Interviewer: The target is a pirin family protein from Pseudomonadota: MIHIHTSSSVPEGHHVRVNRLMPVPGLRNFDPFVLWDHFDISSGGFPAHPHRGFEAITYMFAGGMQHKDNLGNEGTVHAGGAQRFTAGRDIEHSEMPDQHAEGIQLWINLPQRQKLIAPSYQQVEKADIIETSENGIRTSHIVGKQGAIQLQTDVEYLDIHMQTGSSLQREIPSGMRGFIYVLQGELSLSQHRLSINQAALIELETSLVIKAHCEVHLMWCFGQPLHQPIFQHGPFVD

The starting nanobody, numbered sequentially along its chain, is: QVQLQESGGGLVQAGGSLRLSCAASGSVKTFDVMGWYRQAPGKQREFVAISVGKDTYYAGSVKGRFTISRDNAKNTVYLQMNSLEPEDTAVYYCNVQADFASYWGQGTQVTVSA

The predicted pose of the binder on its target:
């Protein structure tokens, strides 16, 4: 089953607007995923604030994002790099642009048995992320079998660039559900046509065939559903 | 749209108290998260206290001295600040989260003199 959703521009953080796929009216979450924001900011940012009950990945397209937290971690992740925090029991952190920052914020729910685990942090640079290239398709492996980022949950998270006219056929890992999100270009998926800021939400499929009608940039985000209630209250997922 | 109006800032001697309030208005009737942040000159903005449902959370530096409360009928959040220290000097900002979005007030200055 495939459903198309378009993200919405919403205010977030301090002087920031994001293109948000979820949570919004009509798509509060998509188990195991609870938030997806495409940010592109030159001022403002995300001041120090608390989180609990989930894991988050910031994946960078351009510029730099400075992270500071109450565990003593501090660093800037740049284009092609990613950072993950686990906000099981709790974490306090800030995220501020280093002049400019464009990327994705993704939140993944933690199972109830893991919501009180100790907080943790991981940062990887572009050089640590495996990139594969085949048939005009370039794939960076953020989470998964070849992924550099470690999560408590089973997720496949890929950054995919397709040349005009290329075709991607890819298996969905058994039992996973998720989405693709178009950041640039136009593609066909089954009988659907998608362009910028549109997502195809996918469940009960074993593979996808994606045809690029121009140069395409998309994110591939799939995970094992937890089949547990999701109670999200701003920065908290209980 | 949501509009936020902070009040209650000012100058106070160390050891004194202030009470901040922030009234939310606009088309949104309920707010899941209401809270206070602060920003001292040359520093990053940081959370002070937040209210989520029936739960409250405090930054370590203010716990035991500051109390957040809310009046949902008035869509208003309060910050009672006791035992103020010069290090509490900052612009205090109201923040609310509603309709899957985050909104900020314009801030109110709090100055604590030694």
């Amino acid at each position: 089953m495939i459903h198309i959703h378009t993200s919405s521009s919403v205010p977030e953080g301090h002087h920031v607007r994001v293109n948000r796929l979820m949570p919004v009216p009509g798509l509060r979450n998509f188990d195991p995923f609870v938030l997806w924001d495409h940010f592109d900011i030159s001022s403002g940012g995300f001041p120090a604030h608390p989180h609990r009950g989930f894991e988050a990945i910031t994946y960078m397209f351009a510029g730099g994002m400075q992270h500071k937290d109450n565990l003593g971690n501090e660093g800037t992740v740049h284009a092609g790099g990613a950072q993950r925090f686990t906000a099981g029991r709790d974490i306090e952190h800030s995220e501020m642009p280093d002049q400019h920052a464009e990327g994705i914020q993704l939140w993944i729910n933690l199972p109830q048995r893991q919501k009180l685990i100790a907080p943790s942090y991981q940062q990887v640079e572009k050089a640590d992320i495996i990139e594969t290239s085949e048939n005009g398709i370039r794939t960076s492996h953020i989470v998964g079998k070849q992924g550099a980022i470690q999560l408590q949950t089973d997720v496949e998270y890929l950054d995919i660039h397709m040349q005009t006219g290329s075709s991607l056929q890819r298996e969905i890992p058994s039992g996973m559900r998720g989405f693709i999100y178009v950041l640039q270009g136009e593609l066909s998926l089954s009988q659907h046509r998608l362009s910028i800021n549109q997502a195809a939400l996918i469940e009960l499929e074993t593979s996808l065939v994606i045809k690029a009608h121009c140069e395409v940039h998309l994110m591939w985000c799939f995970g094992q559903p937890l089949h547990q209630p999701i109670f999200q209250h701003g920065p908290f997922v209980d | 749209q949501v509009q936020l109006q902070e009040s209650g800032g000012g100058l106070v001697q160390a050891g004194g108290s202030l009470r901040l309030s922030c009234a939310a208005s606009g088309s949104v009737k309920t707010f899941d998260v209401m809270g206070w942040y602060r920003q001292a000159p040359g520093k990053q903005r940081e959370f002070v206290a937040i209210s989520v449902g029936k739960d409250t959370y405090y930054a370590g530096s203010v716990k035991g001295r500051f109390t957040i409360s809310r009046d949902n009928a008035k869509n208003t959040v309060y910050l009672q600040m006791n035992s103020l220290e010069p290090e509490d000097t900052a612009v205090y900002y109201c923040n609310v989260q509603a309709d899957f979005a985050s909104y900020w007030g314009q801030g109110t200055q709090v100055t604590v003199s030694a």

Designer: Every structure and binding outcome here is a computer prediction, not a measurement.

Interviewer: What happens with p.Ile50Met?

Designer: The binder's Ile50, in CDR2, rests against the target's Pro50 and Phe236. With methionine, computed binding stays about the same. The new side chain keeps Pro50 and trades Phe236 for Pro235, while the binder's Phe47 loses a backbone hydrogen bond to the target's Ala48. Either hydrophobic residue seems to suit this ring-lined surface, and the starting design remains the current lead.

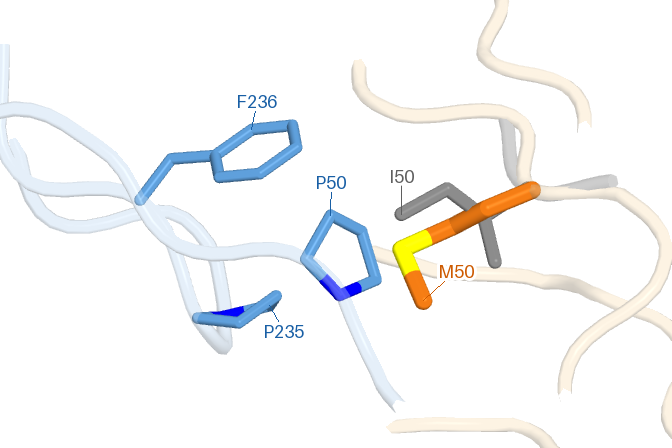
The p.Ile50Met mutation beside target Pro50, Pro235 and Phe236, with the old side chain gray, the new one orange and target residues blue. These views use one predicted model apiece and draw its polar contacts as dashes; a bond that most other predictions lack is treated as absent in the text.

Interviewer: And p.Ser102Arg, in CDR3?

Designer: Ser102 lies against the target's Glu12. Predicted binding is essentially unchanged, so the mutation is not kept. Arginine could in principle pair with that glutamate, but its position is too uncertain to claim a salt bridge.

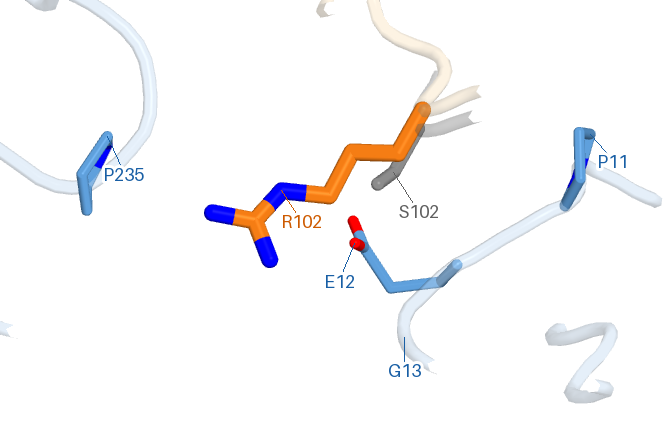
The p.Ser102Arg mutation with target Pro11, Glu12, Gly13 and Pro235.

Interviewer: What does p.Asp32Glu do?

Designer: Asp32, in CDR1, contacts the target's His233. The candidate is predicted to bind about as tightly as the current lead, which stays. Glutamate only grazes His233 and Gly234 of the target, so it appears to preserve the charge without putting its extra length to use.

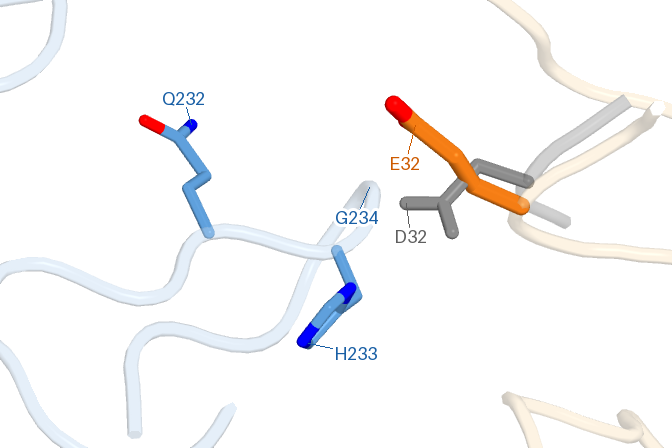
The p.Asp32Glu mutation with target Gln232, His233 and Gly234.

Interviewer: How about p.Phe100Asp?

Designer: Phe100, in CDR3, nestles against the target's Pro23, Val24, Pro25 and Arg28, and its backbone hydrogen-bonds to Arg20. Computed binding goes down, and the mutation is dropped. The aspartate has no reliable placement. Despite the nearby arginines, a short, charged side chain is probably a poor cover for a patch of proline and valine.

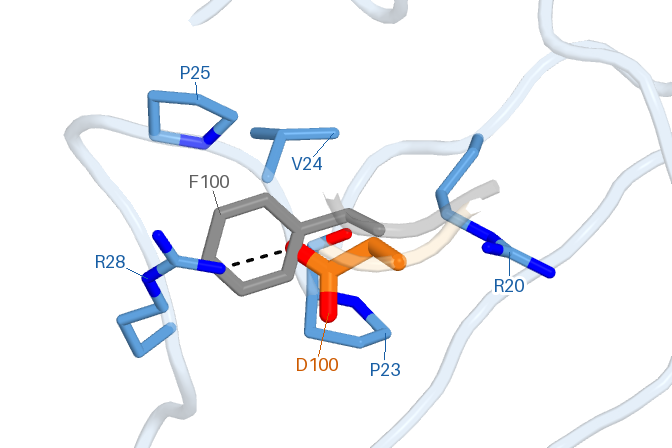
The p.Phe100Asp mutation with target Arg20, Pro23, Val24, Pro25 and Arg28.

Interviewer: What about the opposite charge there, p.Phe100Arg?

Designer: It replaces the same ring on the same Pro23 to Arg28 patch. Computed binding holds roughly level, and the current lead keeps phenylalanine. The arginine's pose is unresolved, so contacts cannot explain this. Its long carbon chain may supply some of the surface that aspartate lacks; in any case, the predictions do not demand an aromatic ring here.

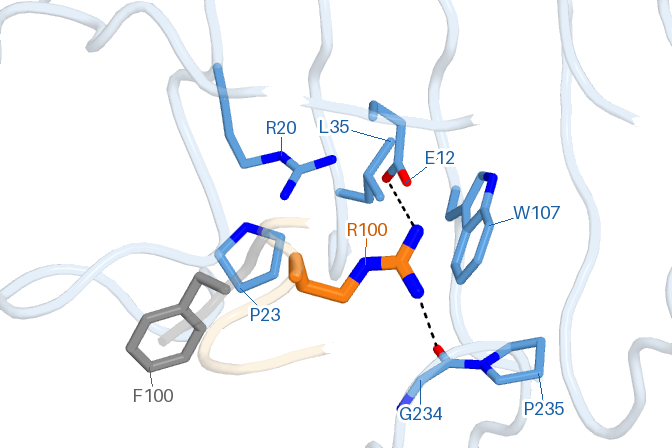
The p.Phe100Arg mutation with target Glu12, Arg20, Pro23, Leu35, Trp107, Gly234 and Pro235.

Interviewer: Next door is p.Ala101Met. How does it fare?

Designer: Ala101 touches the target's Pro11. The swap makes no real difference to predicted binding and is left behind. Methionine reaches the target's Val10 as well as Pro11, which suggests there is room here but little reward for filling it.

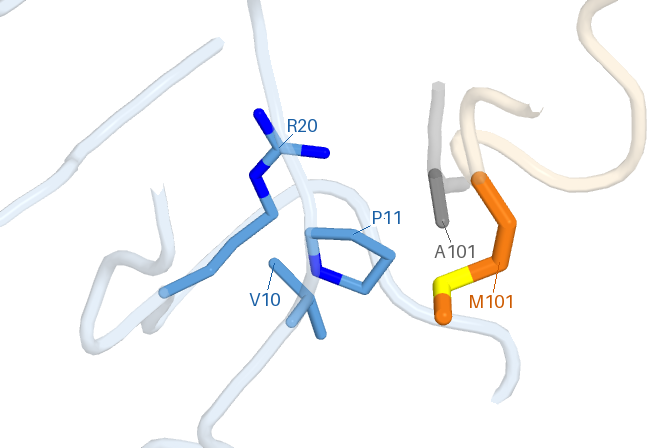
The p.Ala101Met mutation with target Val10, Pro11 and Arg20.

Interviewer: Back in CDR1, what comes of p.Asp32Arg?

Designer: This reverses the charge of the aspartate that meets the target's His233. The candidate is predicted to bind more weakly, so Asp32 stays. Where the arginine settles is unclear. Since glutamate is tolerated, the likely trouble is positive charge or greater bulk beside the histidine.

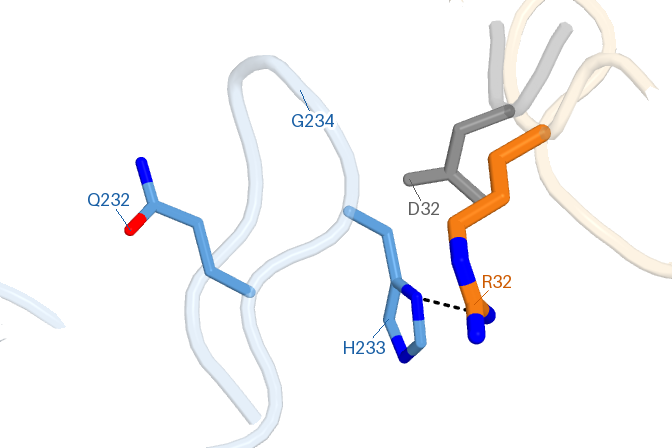
The p.Asp32Arg mutation with target Gln232, His233 and Gly234.

Interviewer: And p.Tyr57Gln?

Designer: Tyr57, in CDR2, leans on the target's Arg52 and Phe236 and also hydrogen-bonds to that arginine. Down goes computed binding, and tyrosine is retained. Glutamine cannot be placed with confidence. It can form hydrogen bonds, but it presumably cannot replace a broad aromatic face against arginine and phenylalanine.

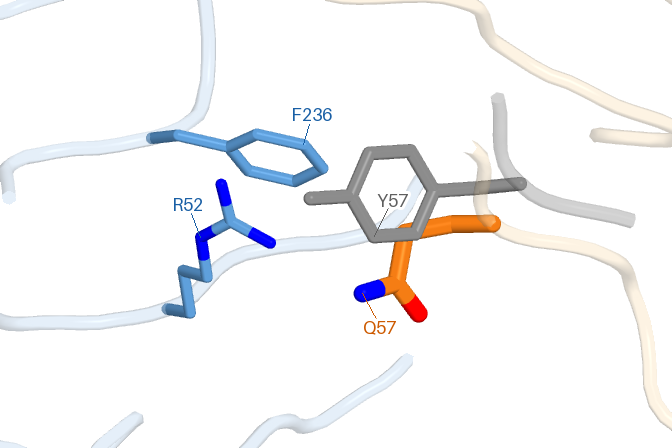
The p.Tyr57Gln mutation with target Arg52 and Phe236.

Interviewer: What does p.Gln97Tyr bring?

Designer: Gln97, in CDR3, just brushes the target's Gly234 and Pro235. Computed binding goes up, and this candidate becomes the current lead. Tyrosine lies properly against both residues. Elsewhere, the binder's Val33 gains contact with the target's His233 and Phe236, and Tyr57 with the target's Pro50. Glycine and proline offer a good surface for a flat ring, which may also help seat the neighboring loops.

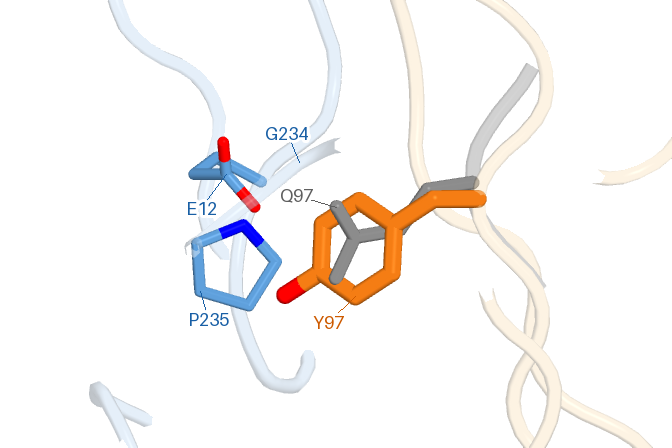
The p.Gln97Tyr mutation with target Glu12, Gly234 and Pro235.

Interviewer: Starting from that design, what about p.Tyr97Asp?

Designer: It removes the ring lying on the target's Gly234 and Pro235. Weaker binding is predicted, so Tyr97 is carried forward. The aspartate ends up near the target's Glu12, and repulsion between the two acids probably adds to the cost of the lost packing.

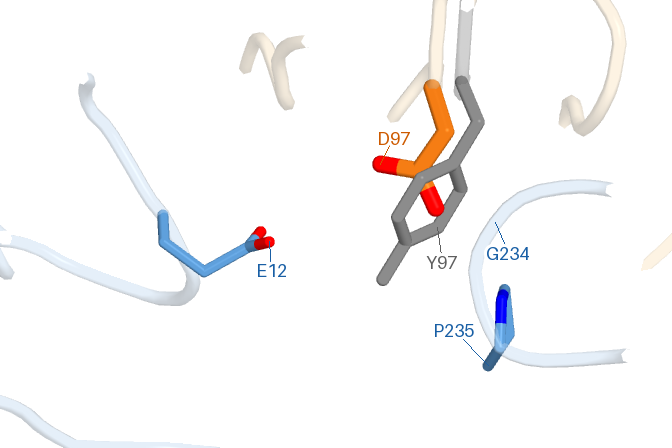
The p.Tyr97Asp mutation with target Glu12, Gly234 and Pro235.

Interviewer: What is the effect of p.Asp99Ile?

Designer: Asp99, in CDR3, has no consistent contact with the target. Computed binding hardly moves, and the current lead stands. Isoleucine only skims the target's Arg28. The binder's Asp32 gains a hydrogen bond to His233, but Phe100 loses its bond to Arg20, and Trp104 loses contact with the target's Gly13 and Pro47. Position 99 looks peripheral, and those shifts may offset one another.

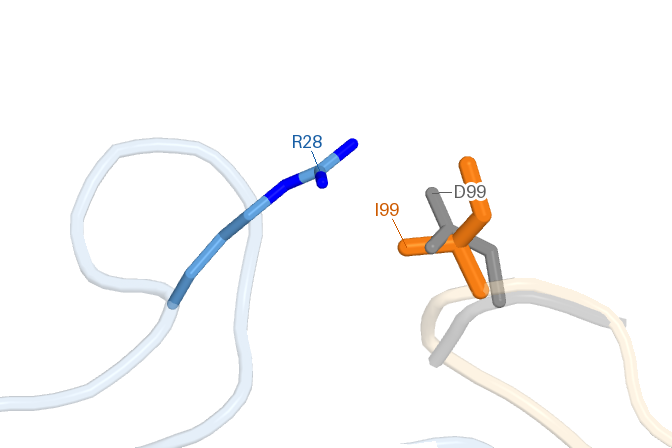
The p.Asp99Ile mutation with target Arg28.

Interviewer: And p.Ser102Met?

Designer: In the current lead, Ser102 makes only glancing contact with the target's Glu12 and Gly13. This candidate is predicted to bind more tightly and takes over as the current lead, carrying Tyr97 and Met102. Methionine makes fuller contact with both residues, although Phe100 loses its hydrogen bond to Arg20 and Trp104 its contact with Pro47. A long, uncharged side chain probably covers this stretch better than serine, whereas arginine's length brings no predicted gain.

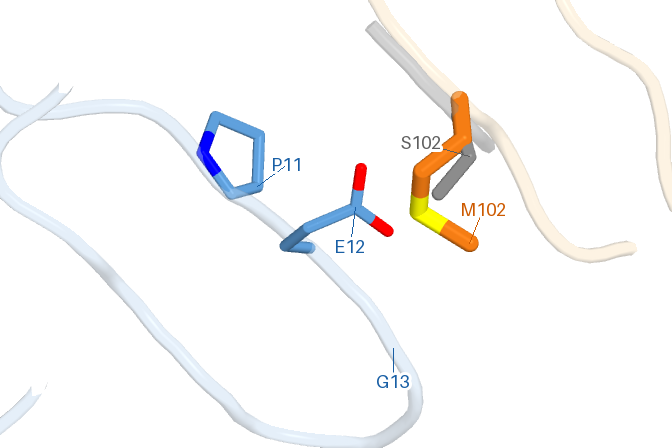
The p.Ser102Met mutation with target Pro11, Glu12 and Gly13.

Interviewer: Over in CDR2, how does p.Val52Ala turn out?

Designer: The binder's Val52 sits against the target's His233 and Phe236. Computed binding falls, and the mutation is set aside. Alanine keeps only Phe236. The binder's Val33 shifts from Phe236 to Pro235, Tyr97 loses Pro235, and Tyr37 loses the target's His49. Hydrogen bonds appear from Asp32 to His233 and from Phe100 to Arg20, but they apparently do not make up for the thinner packing.

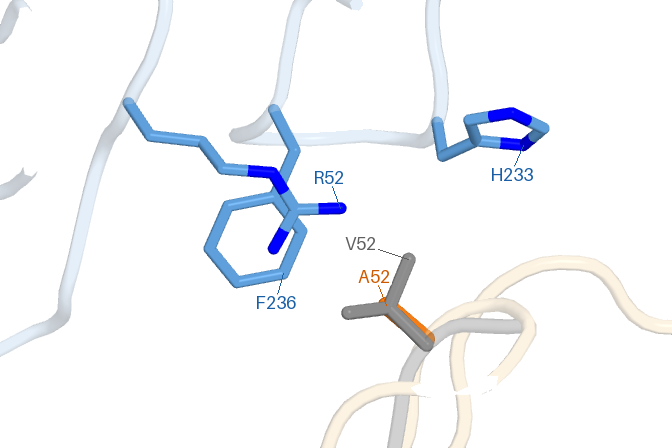
The p.Val52Ala mutation with target Arg52, His233 and Phe236.

Interviewer: And p.Val52Trp at the same spot?

Designer: Again the valine against His233 and Phe236 is replaced. Tighter binding is predicted, making this the current lead, with Tyr97 and Met102 retained. Tryptophan keeps both contacts, reaches the target's Arg52 and hydrogen-bonds to its Asp238. The binder's Tyr57 switches its hydrogen bond from Arg52 to the target's Asp90, and Asp32 bonds to His233.

There are costs: the binder's Asp55 comes close to the like-charged Asp238, Val33 loses Phe236, and Tyr37 loses His49. Still, the trend from alanine through valine to tryptophan suggests that this site rewards being filled, perhaps helped by the indole's hydrogen bond donor.

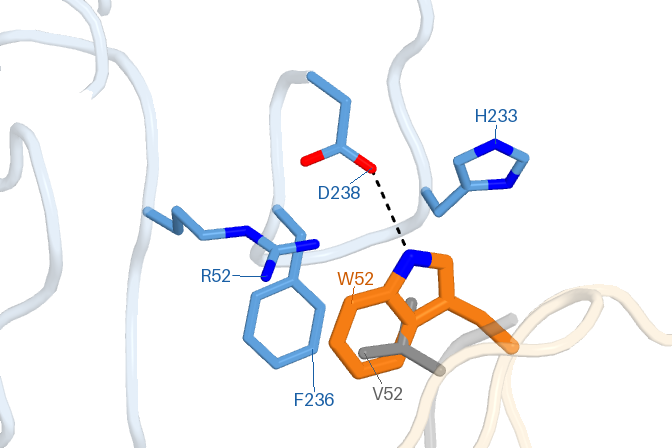
The p.Val52Trp mutation with target Arg52, His233, Phe236 and Asp238.

Interviewer: What happens with p.Met102Lys?

Designer: Met102 lies along the target's Glu12 and Gly13, with a backbone-to-backbone hydrogen bond to Pro11. With lysine, computed binding goes down, so methionine stays. Lysine does form a salt bridge with Glu12, and the binder's Tyr37 regains His49. However, Met102's contacts are gone, the binder's Arg45 loses both its hydrogen bond and its packing with the target's His14, and Tyr103 loses Pro11. A salt bridge is probably too little compensation, consistent with arginine offering no advantage over serine.

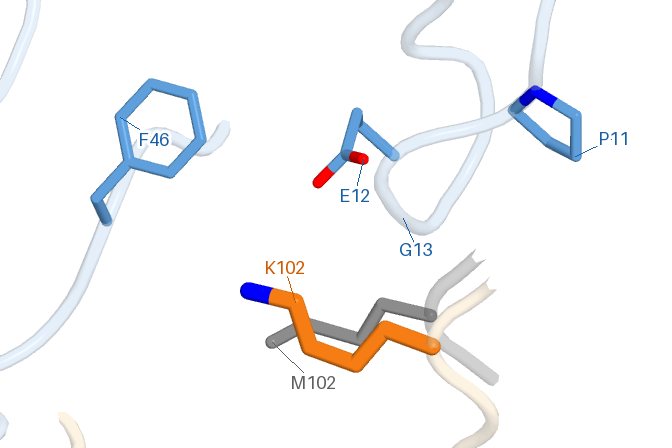
The p.Met102Lys mutation with target Pro11, Glu12, Gly13 and Phe46.

Interviewer: Which design comes out best overall?

Designer: The one carrying p.Val52Trp + p.Gln97Tyr + p.Ser102Met. It is predicted to bind far more tightly than the starting nanobody, though confidence in its modelled interface is only moderate. Its sequence is: QVQLQESGGGLVQAGGSLRLSCAASGSVKTFDVMGWYRQAPGKQREFVAISWGKDTYYAGSVKGRFTISRDNAKNTVYLQMNSLEPEDTAVYYCNVYADFAMYWGQGTQVTVSA

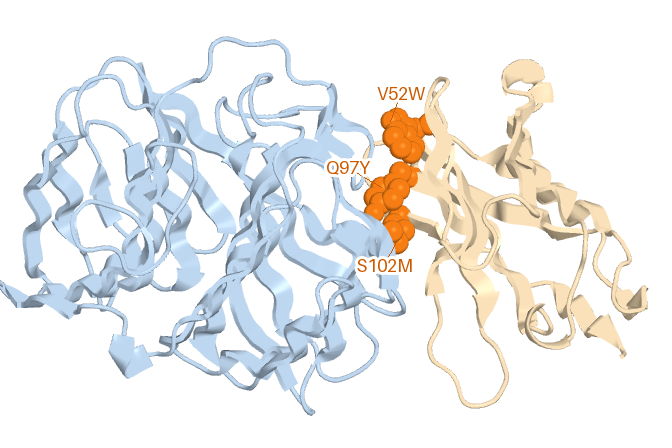
The whole final complex, with the target pale blue, the binder pale orange and the side chains that differ from the start as orange spheres.

Interviewer: So what does this target want from a binder?

Designer: The predictions favor broad, uncharged side chains around the target's His233 to Phe236 stretch. That means tryptophan at binder position 52, where it also reaches Asp238, tyrosine at 97 over Gly234 and Pro235, and tyrosine at 57 beside Phe236, bonding to Asp90 and Glu92. Position 50 accepts isoleucine or methionine, and 32 either acidic residue.

Along the target's Pro11 to His14, they favor methionine at 102. Phe100 covers the Pro23 to Arg28 patch, although arginine is tolerated there. Framework residues Arg45 and Trp104 meet the target's His14, and Phe47 meets Ala48 to Pro50, but no candidate tests them. Added hydrophobic bulk at 99 or 101 earns little.

The changes to avoid, by these predictions, are shrinking 52, trading the ring at 57 for glutamine, and placing aspartate at 97 or 100, arginine at 32 or lysine at 102. A nearby opposite charge on the target is not reason enough to give up good packing.